Designing an antibody Fv against a helical phage protein

This site asks a binder to cover leucine, isoleucine and alanine side chains while also satisfying the glutamates, lysines and arginine around them. Burying nonpolar surface is favorable, but burying a charge without a partner is costly. The target was a phage protein, possibly a single domain of it, and the binder was an antibody Fv. All structures and binding effects here are model predictions, not experimental findings.

Target: MKSIEEYYAIARVLFLEAHPEIKTGIAQLTDADAAKLGMTLSQLQDMQTDRAYAAFTREKKLDGMLFAIQLAEPDKAVAAEAIEAYLRQHATALGMTWEEFCIKNEL

Starting Fv: VH: EVQLVESGGGLVQPGGSLRLSCSASGFSFSSNSMHWVRQVPGKGLVWISFTSSSGSIIAYADSVRGRFIISRDNAKNTLYLEMNNLRGEDTAVYYCARLENGRTDWGQGTLVTVSS VL: DIQLTQSPDSLAVSLGERATINCKSSQSVLQEKFKLNLLNWYQQRPGQPPRLLIHWASYRASGVPDRFSGSGFGTDFTLTITSLQAEDVAIYYCQQYKRFPMTFGQGTKLEIK

In silico complex, binder last:
Amino acid sequence: MKSIEEYYAIARVLFLEAHPEIKTGIAQLTDADAAKLGMTLSQLQDMQTDRAYAAFTREKKLDGMLFAIQLAEPDKAVAAEAIEAYLRQHATALGMTWEEFCIKNEL
Amino acid sequence: EVQLVESGGGLVQPGGSLRLSCSASGFSFSSNSMHWVRQVPGKGLVWISFTSSSGSIIAYADSVRGRFIISRDNAKNTLYLEMNNLRGEDTAVYYCARLENGRTDWGQGTLVTVSS
Amino acid sequence: DIQLTQSPDSLAVSLGERATINCKSSQSVLQEKFKLNLLNWYQQRPGQPPRLLIHWASYRASGVPDRFSGSGFGTDFTLTITSLQAEDVAIYYCQQYKRFPMTFGQGTKLEIK
Repeated sequence: MKSIEEYYAIARVLFLEAHPEIKTGIAQLTDADAAKLGMTLSQLQDMQTDRAYAAFTREKKLDGMLFAIQLAEPDKAVAAEAIEAYLRQHATALGMTWEEFCIKNEL
Repeated sequence: EVQLVESGGGLVQPGGSLRLSCSASGFSFSSNSMHWVRQVPGKGLVWISFTSSSGSIIAYADSVRGRFIISRDNAKNTLYLEMNNLRGEDTAVYYCARLENGRTDWGQGTLVTVSS
Repeated sequence: DIQLTQSPDSLAVSLGERATINCKSSQSVLQEKFKLNLLNWYQQRPGQPPRLLIHWASYRASGVPDRFSGSGFGTDFTLTITSLQAEDVAIYYCQQYKRFPMTFGQGTKLEIK
């Protein structure tokens, strides 16, 4: 099972491959574009990728990290473990027991 | 090792009562919701009742509402089903179950036969 | 209440071949916030309690061989068993927990041809 950061890194790549117009737009960014914002080209490309992913998941009403696991993990048994771990962390961040979280979210 | 052991089944006449028990071990019983599910021999599975870990949230299938009472004793790690005004259609194997996402644990069941 | 209808009621399949069992829900079992289908598949061998095979419609439970797989979304679901083995003779049930009462399909009996 990978960390959520590792899953997101894989999901970003797969997301760009599925959205060639977005990928092309990011590839057309230049060093001059980045310098105007006080960053490297790589930093600007990463930022624009993160913004595009967030916009897509917001528009589709998806949880961005849960979607990243679903996209990035081909082994369904491993994906299920990762999703549960993420959801349990989410319950803890909200100050809920796992049972309370599941009832409230109809899980 | 998780274990759920049902007891209290048997033969009873229509209109009678029985109390089923389910002894739990191998997990934190007091932190888990619990269910009763029944199965008429040779037929499908039918969900009966649920209780939350504290006992504060309870649900019943319509076929048993008002006749069956689910309860739990967290100090004894035991789930109960009080069955009143029993009918022929209540004849089934009764399973105690923990139905958690990705993992379920079931007892071997206890047979209840309602017959004249 | 959410009714689950399985098809077929029974099937016979040769060893090593593929078995397909369908489950149709009268209402969506999708949890909208997380896009998880709240549908399970169980195996029940004669004289035994049910065994969880698949949860969230397509996620294999721990210890379940990879020849078992689930698919579907919303109202239409499929359990697929590849490379059928003699030990797979059982009754298979789908089950929803999107809302109370939890309900099961009527079962599908799988036999060796």

Numbering is sequential along each chain. Binder residues are marked VH or VL, and unmarked residues belong to the target. Each mutant was built on the best design so far, the parent, and compared with it.

At the start, VH Ser33 and VH Ser53 hydrogen-bonded to Glu99, while VH Glu100 paired with Arg88 and VL Lys98 with Glu106. Aromatic VL side chains lay against the helices and the C-terminal Leu107.

With VH Asn101Leu/VL Tyr59Lys introduced, predicted affinity fell sharply, and no reliable complex emerged. VH Asn101 had only grazed the target, but VL Tyr59 had rested on Lys76, Ala79, Ala80 and Ile83. Lysine would replace that broad ring with a positive charge near Lys76, a plausible cause, though the mutations were not separated.

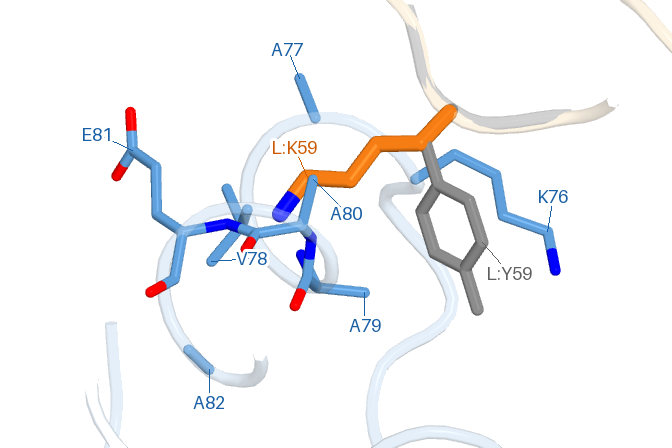
VL Tyr59Lys near Lys76, Ala79 and Ala80, with the old side chain gray, the new one orange and target residues blue. These views use one predicted model apiece and draw its polar contacts as dashes; the discussion ignores those that don't recur across predictions.

Within the binder, VH Gly102Met/VL Phe34Tyr increased predicted affinity. Methionine reached Ala80, Glu81 and Glu84, where glycine had made no lasting contact. Tyrosine kept the ring's packing against Leu66, Leu87, Phe101 and Leu107, reached Asp63 and hydrogen-bonded to His90. VH Arg103 also gained a salt bridge to Glu84, while approaching the like-charged Arg88. Either mutation could have helped, and this mutant became the parent.

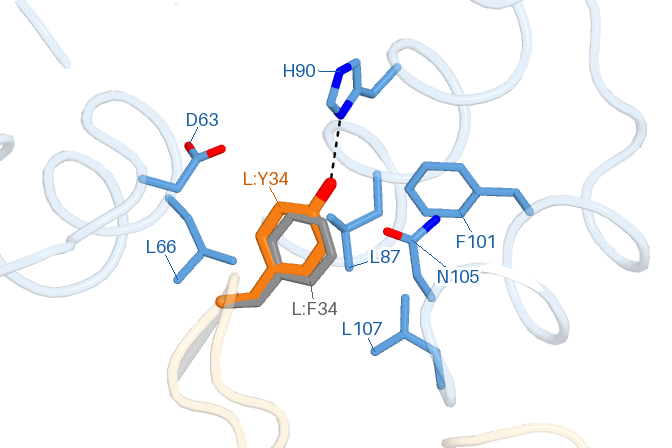
VL Phe34Tyr among Asp63, Leu66, Leu87, His90 and Phe101.

Modelling VH Ser52Arg/Asn101Met suggested poorer binding. Both positions had been marginal contacts, and now arginine lay against Ile103 and methionine against Trp98 and Leu107. VL Lys33 gained a hydrogen bond to Asn105, but VL Tyr59 lost one to Gln70. The added packing did not pay off, and the contacts do not clearly say why.

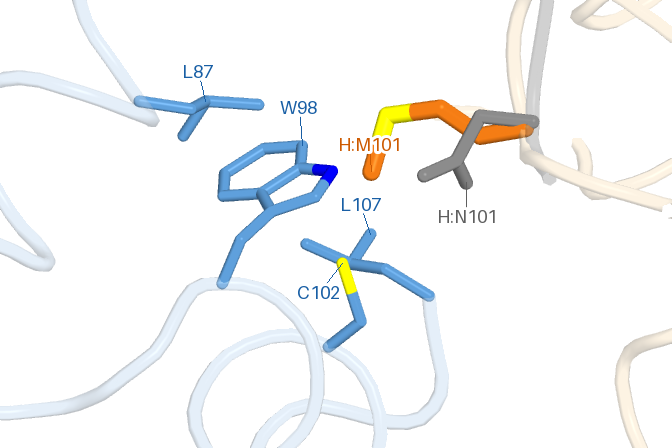
VH Asn101Met beside Trp98, Cys102 and Leu107.

For VH Ser53Thr with VL Tyr34Val/Leu38Tyr, the predicted verdict was a large loss, with no credible binding mode. Valine could neither span the tyrosine's patch nor bond to His90. The other mutations added bulk where VH Ser53 met Glu99 and VL Leu38 met Leu107, so crowding was also possible.

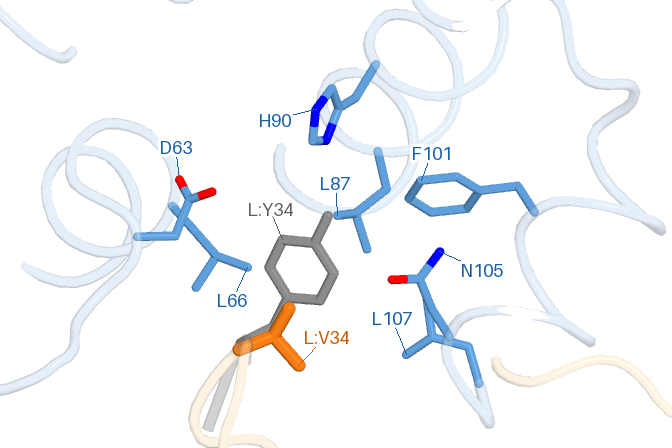
VL Tyr34Val near Leu66, Leu87, His90 and Phe101.

Against the parent, VL Leu36Trp/Ser58Thr lost heavily on predicted affinity and could not be docked convincingly. VL Leu36 had sat at the edge of Leu66, Gln70, Ile83 and Leu87, and VL Ser58 had just brushed Lys76. Tryptophan may have been too large for the gap, although threonine cannot be cleared.

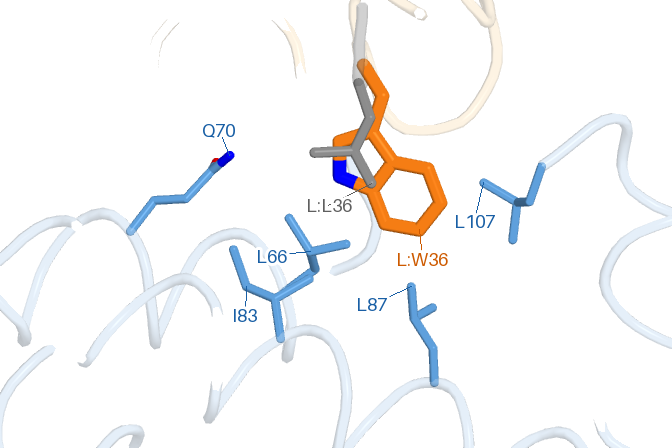
VL Leu36Trp facing Leu66, Gln70, Ile83 and Leu87.

With VL Leu36Phe/Tyr97Arg introduced, predicted affinity held about steady. Phenylalanine settled onto Leu66 and Ile83, while arginine gave up most of the tyrosine's contact with Leu107. VH Met102 shifted toward Ile83 and VL Trp56 toward Leu87, both leaving Ala80. Gains and losses may have cancelled, and the parent was kept.

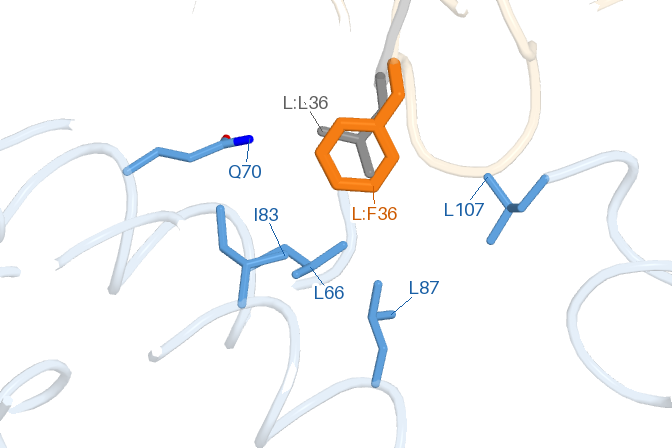
VL Leu36Phe beside Leu66 and Ile83.

The VH Arg103Glu/VL Tyr34Asn change greatly decreased predicted affinity and left the complex undefined. VH Arg103 had formed salt bridges with Glu81 and Glu84, which a glutamate would be expected to repel. Asparagine, meanwhile, was small and polar for the largely hydrophobic patch under VL Tyr34.

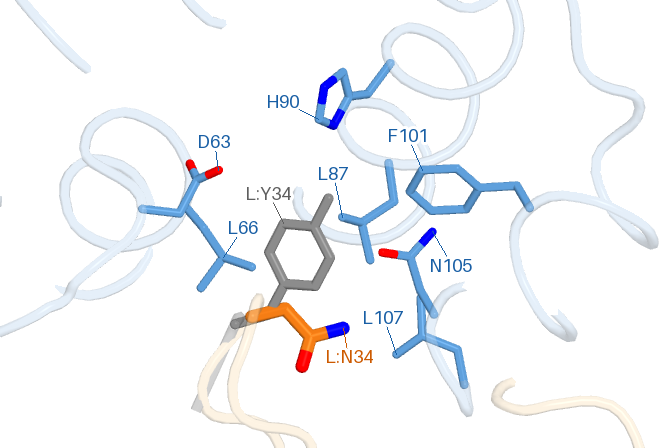
VL Tyr34Asn near Leu66, Leu87, His90 and Phe101.

Modelling VH Ser33Glu/VL Tyr34Thr pointed to much poorer binding, without a trustworthy structure. The first mutation put an acid where serine had hydrogen-bonded to Glu99. The second kept a hydroxyl, but on a side chain probably too short to reach His90 or cover the leucines.

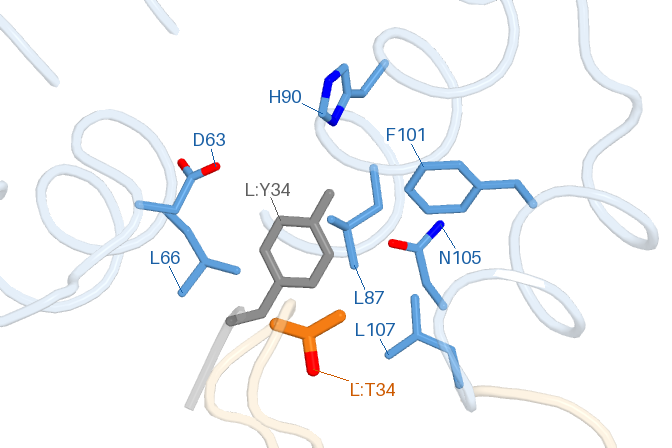
VL Tyr34Thr near Leu66, Leu87 and His90.

For VL Leu38Ile/Arg60Gly, the predicted verdict was a large gain. Isoleucine lay against Leu107 as leucine had, and glycine, like the arginine before it, only skimmed Ala77, now along with Lys76. VL Tyr34 packed more closely on His90, and VL Lys98 on Glu106. VH Arg103 lost both its Glu84 salt bridge and its unfavorable approach to Arg88. Removing a bulky cation near Lys76 may have helped, but these modest changes do not fully explain the gain. Both mutations were carried forward.

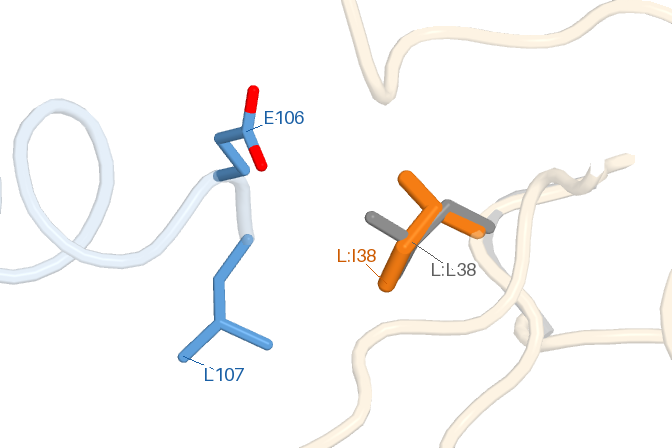
VL Leu38Ile beside Glu106 and Leu107.

Against the new parent, VL Tyr34Arg/Lys98Tyr lost badly on predicted affinity, yielding no dependable complex. Arginine would bring a charge among Leu66, Leu87 and Phe101 in place of the ring, and tyrosine could not keep the salt bridge from VL Lys98 to Glu106.

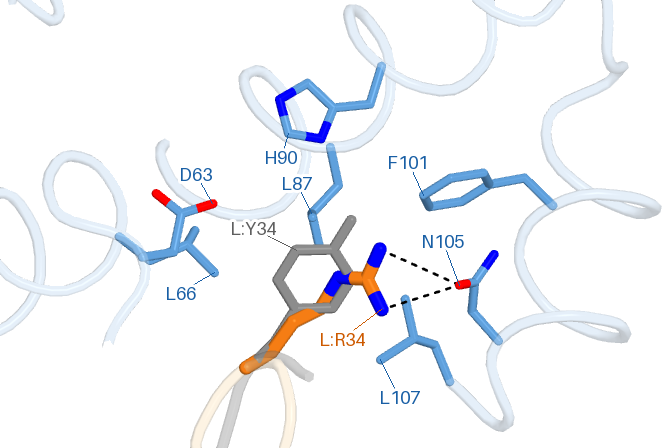
VL Tyr34Arg among Leu66, Leu87, His90 and Phe101.

With VH Met102Gly/VL Gln31Leu introduced, predicted affinity dropped steeply, and the binding mode became uncertain. Glycine surrendered the packing on Ala80, Glu81 and Glu84, and leucine's side chain could not reproduce the glutamine's hydrogen bond to the Asn105 backbone. The starting design had docked with that glycine, which casts some suspicion on the leucine.

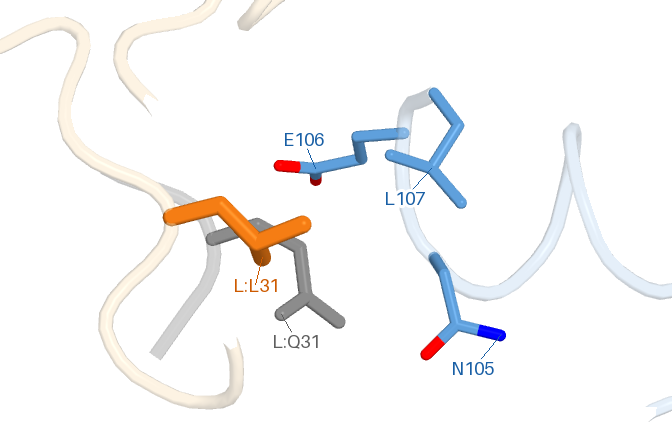
VL Gln31Leu near Asn105, Glu106 and Leu107.

The VL Gln31Leu/Lys35Pro/Trp56Leu change also cut predicted affinity severely, with no convincing complex. Besides removing the same hydrogen-bonding amide, it shrank the side chain covering Ala80 and Ile83. VL Lys35 had only lightly met Lys60, Lys61 and Leu62, but proline could have distorted its loop.

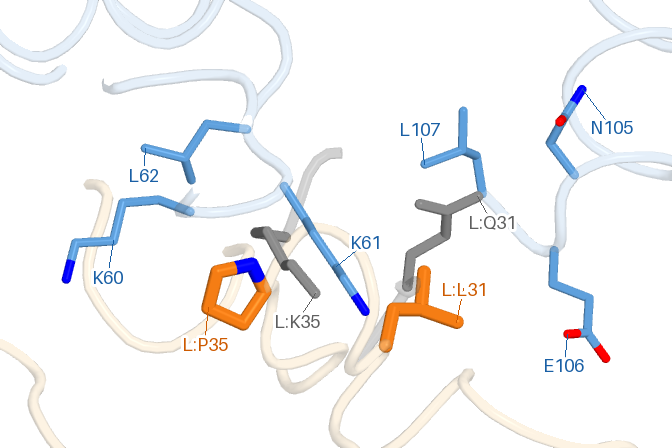
VL Gln31Leu/Lys35Pro with target residues Lys60 to Leu62 and Asn105 to Leu107.

Modelling VL Leu36Tyr/Tyr59Arg/Arg99His suggested far weaker binding and gave no reliable placement. VL Tyr59 had combined helix packing with a hydrogen bond to Gln70, and arginine would put a positive charge beside Lys76. Histidine, mostly neutral, was a poor substitute in the salt bridge from VL Arg99 to Glu106. Phenylalanine had fitted at VL position 36, but the effect of adding a hydroxyl could not be isolated.

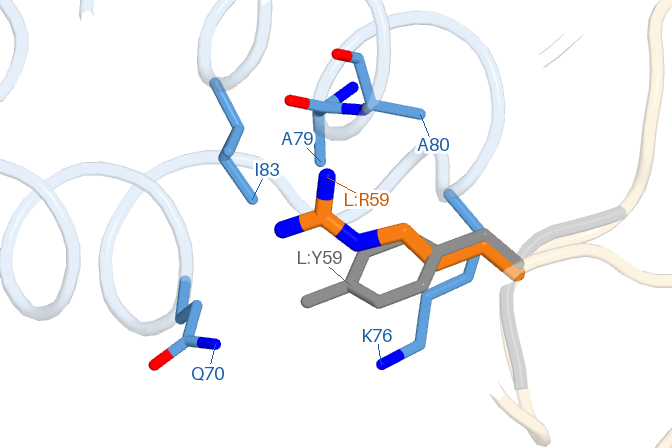
VL Tyr59Arg near Gln70, Lys76, Ala80 and Ile83.

For VL Tyr34Asp/Ser58Asn, the predicted verdict was a large loss, again without a settled structure. Aspartate would remove the ring and place an acid near Asp63 and the leucines. That seems the likelier cause, since VL Ser58 had hardly reached Lys76.

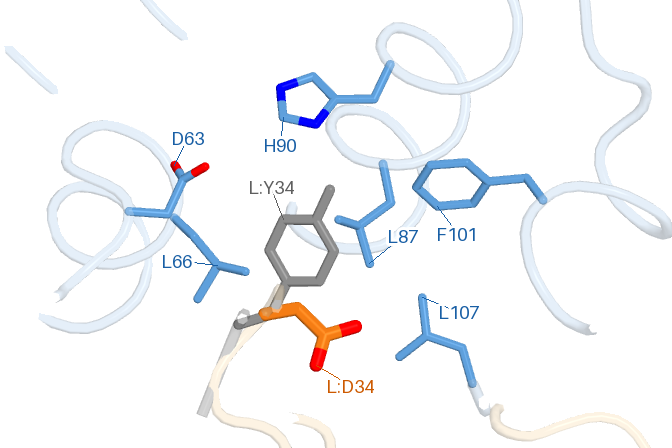
VL Tyr34Asp near Asp63, Leu66, Leu87 and His90.

Against the parent, VH Ser52Thr/Asn101Ser with VL Ala61Met won on predicted affinity. Threonine packed against Glu99, which serine had only brushed, and VH Ser101 turned a glancing contact with Glu84 into a hydrogen bond. Methionine came just within reach of Ala77 and Ala80. VH Ser33 added a backbone hydrogen bond to Glu99, VH Glu100 packed on Trp98, and VL Trp56 reached Leu87. Small hydroxyl side chains appeared to suit these glutamates, though no mutation can take sole credit. This became the parent.

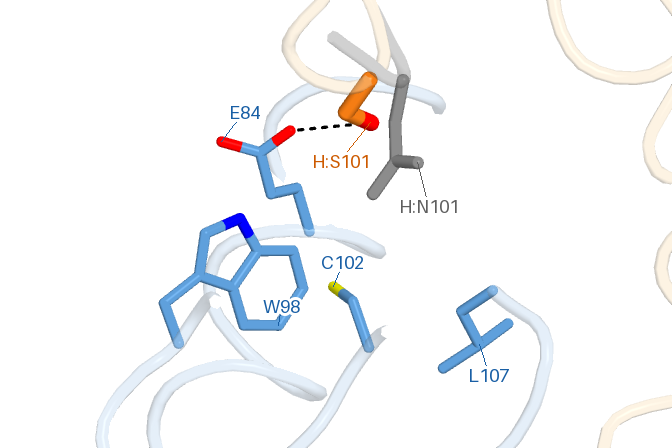
VH Asn101Ser with Glu84, Trp98, Cys102 and Leu107.

With VH Thr52Ala and VL Tyr34Phe/Gly60Arg introduced, predicted affinity fell a long way. Alanine lost most of the Glu99 contact, and phenylalanine kept the hydrophobic packing but lost His90. In the parent, VL Gly60 had come close enough for a backbone-to-backbone hydrogen bond with Ala77, which vanished with arginine. The bond from VH Ser101 to Glu84 went too. This supports the earlier gains without apportioning them.

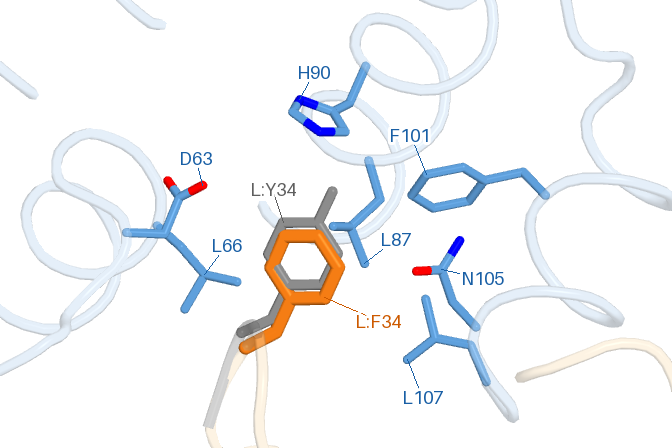
VL Tyr34Phe among Leu66, Leu87, His90 and Phe101.

The VH Phe50Tyr and VL Tyr59Arg/Arg99Gln change strongly decreased predicted affinity, leaving no credible complex. VH Phe50 had been peripheral, near Ile103. The VL mutations again took the ring off the Lys76 to Ile83 helix and a positive partner from Glu106, and either could explain the loss.

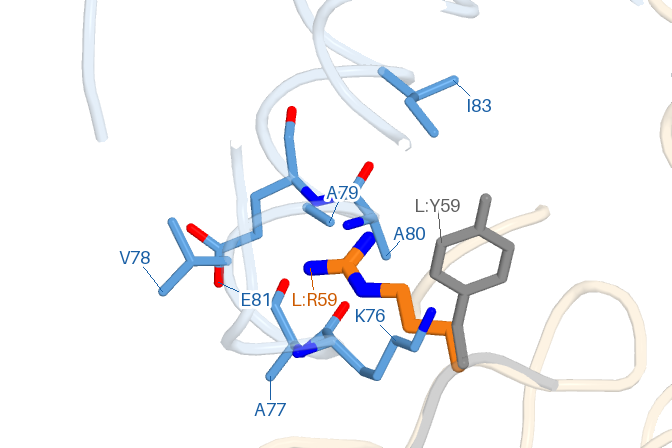
VL Tyr59Arg near Lys76, Ala79, Ala80 and Ile83.

The best design overall carried VH Ser52Thr/Asn101Ser/Gly102Met and VL Phe34Tyr/Leu38Ile/Arg60Gly/Ala61Met. It was predicted to bind far better than the start, with a confidently modelled interface.

Final Fv: VH: EVQLVESGGGLVQPGGSLRLSCSASGFSFSSNSMHWVRQVPGKGLVWISFTTSSGSIIAYADSVRGRFIISRDNAKNTLYLEMNNLRGEDTAVYYCARLESMRTDWGQGTLVTVSS VL: DIQLTQSPDSLAVSLGERATINCKSSQSVLQEKYKLNILNWYQQRPGQPPRLLIHWASYGMSGVPDRFSGSGFGTDFTLTITSLQAEDVAIYYCQQYKRFPMTFGQGTKLEIK

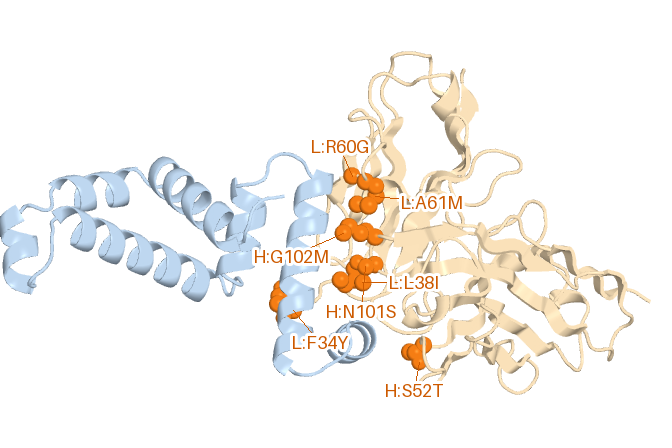
The final complex, with the target pale blue, the binder pale orange and side chains that differ from the start as orange spheres.

For this target, the predictions favored aromatic cover from VL: Tyr34 over Leu66, Leu87 and Phe101 with its hydroxyl bonded to His90, and Trp56 and Tyr59 along the Ala80 and Ile83 helix. They also favored VL Ile38 against Leu107, VL Gln31 at the Asn105 backbone, a compact VL Gly60 beside Ala77, and VH Met102 across Ala80, Glu81 and Glu84.

The glutamates were best served by small hydroxyl residues, VH Ser33, Thr52 and Ser53 at Glu99 and VH Ser101 at Glu84. Complementary charges completed the interface: VH Glu100 with Arg88, VH Arg103 with Glu81, and VL Lys98 and Arg99 with Glu106.

Since mutations always came in groups, the warnings are inferences. The predictions argued against nonaromatic residues at VL 34, cations at VL 59 or 60, leucine at VL 31, acids facing the target's glutamates, loss of the Glu106 partners, and bulky hydrophobic side chains at VH 101.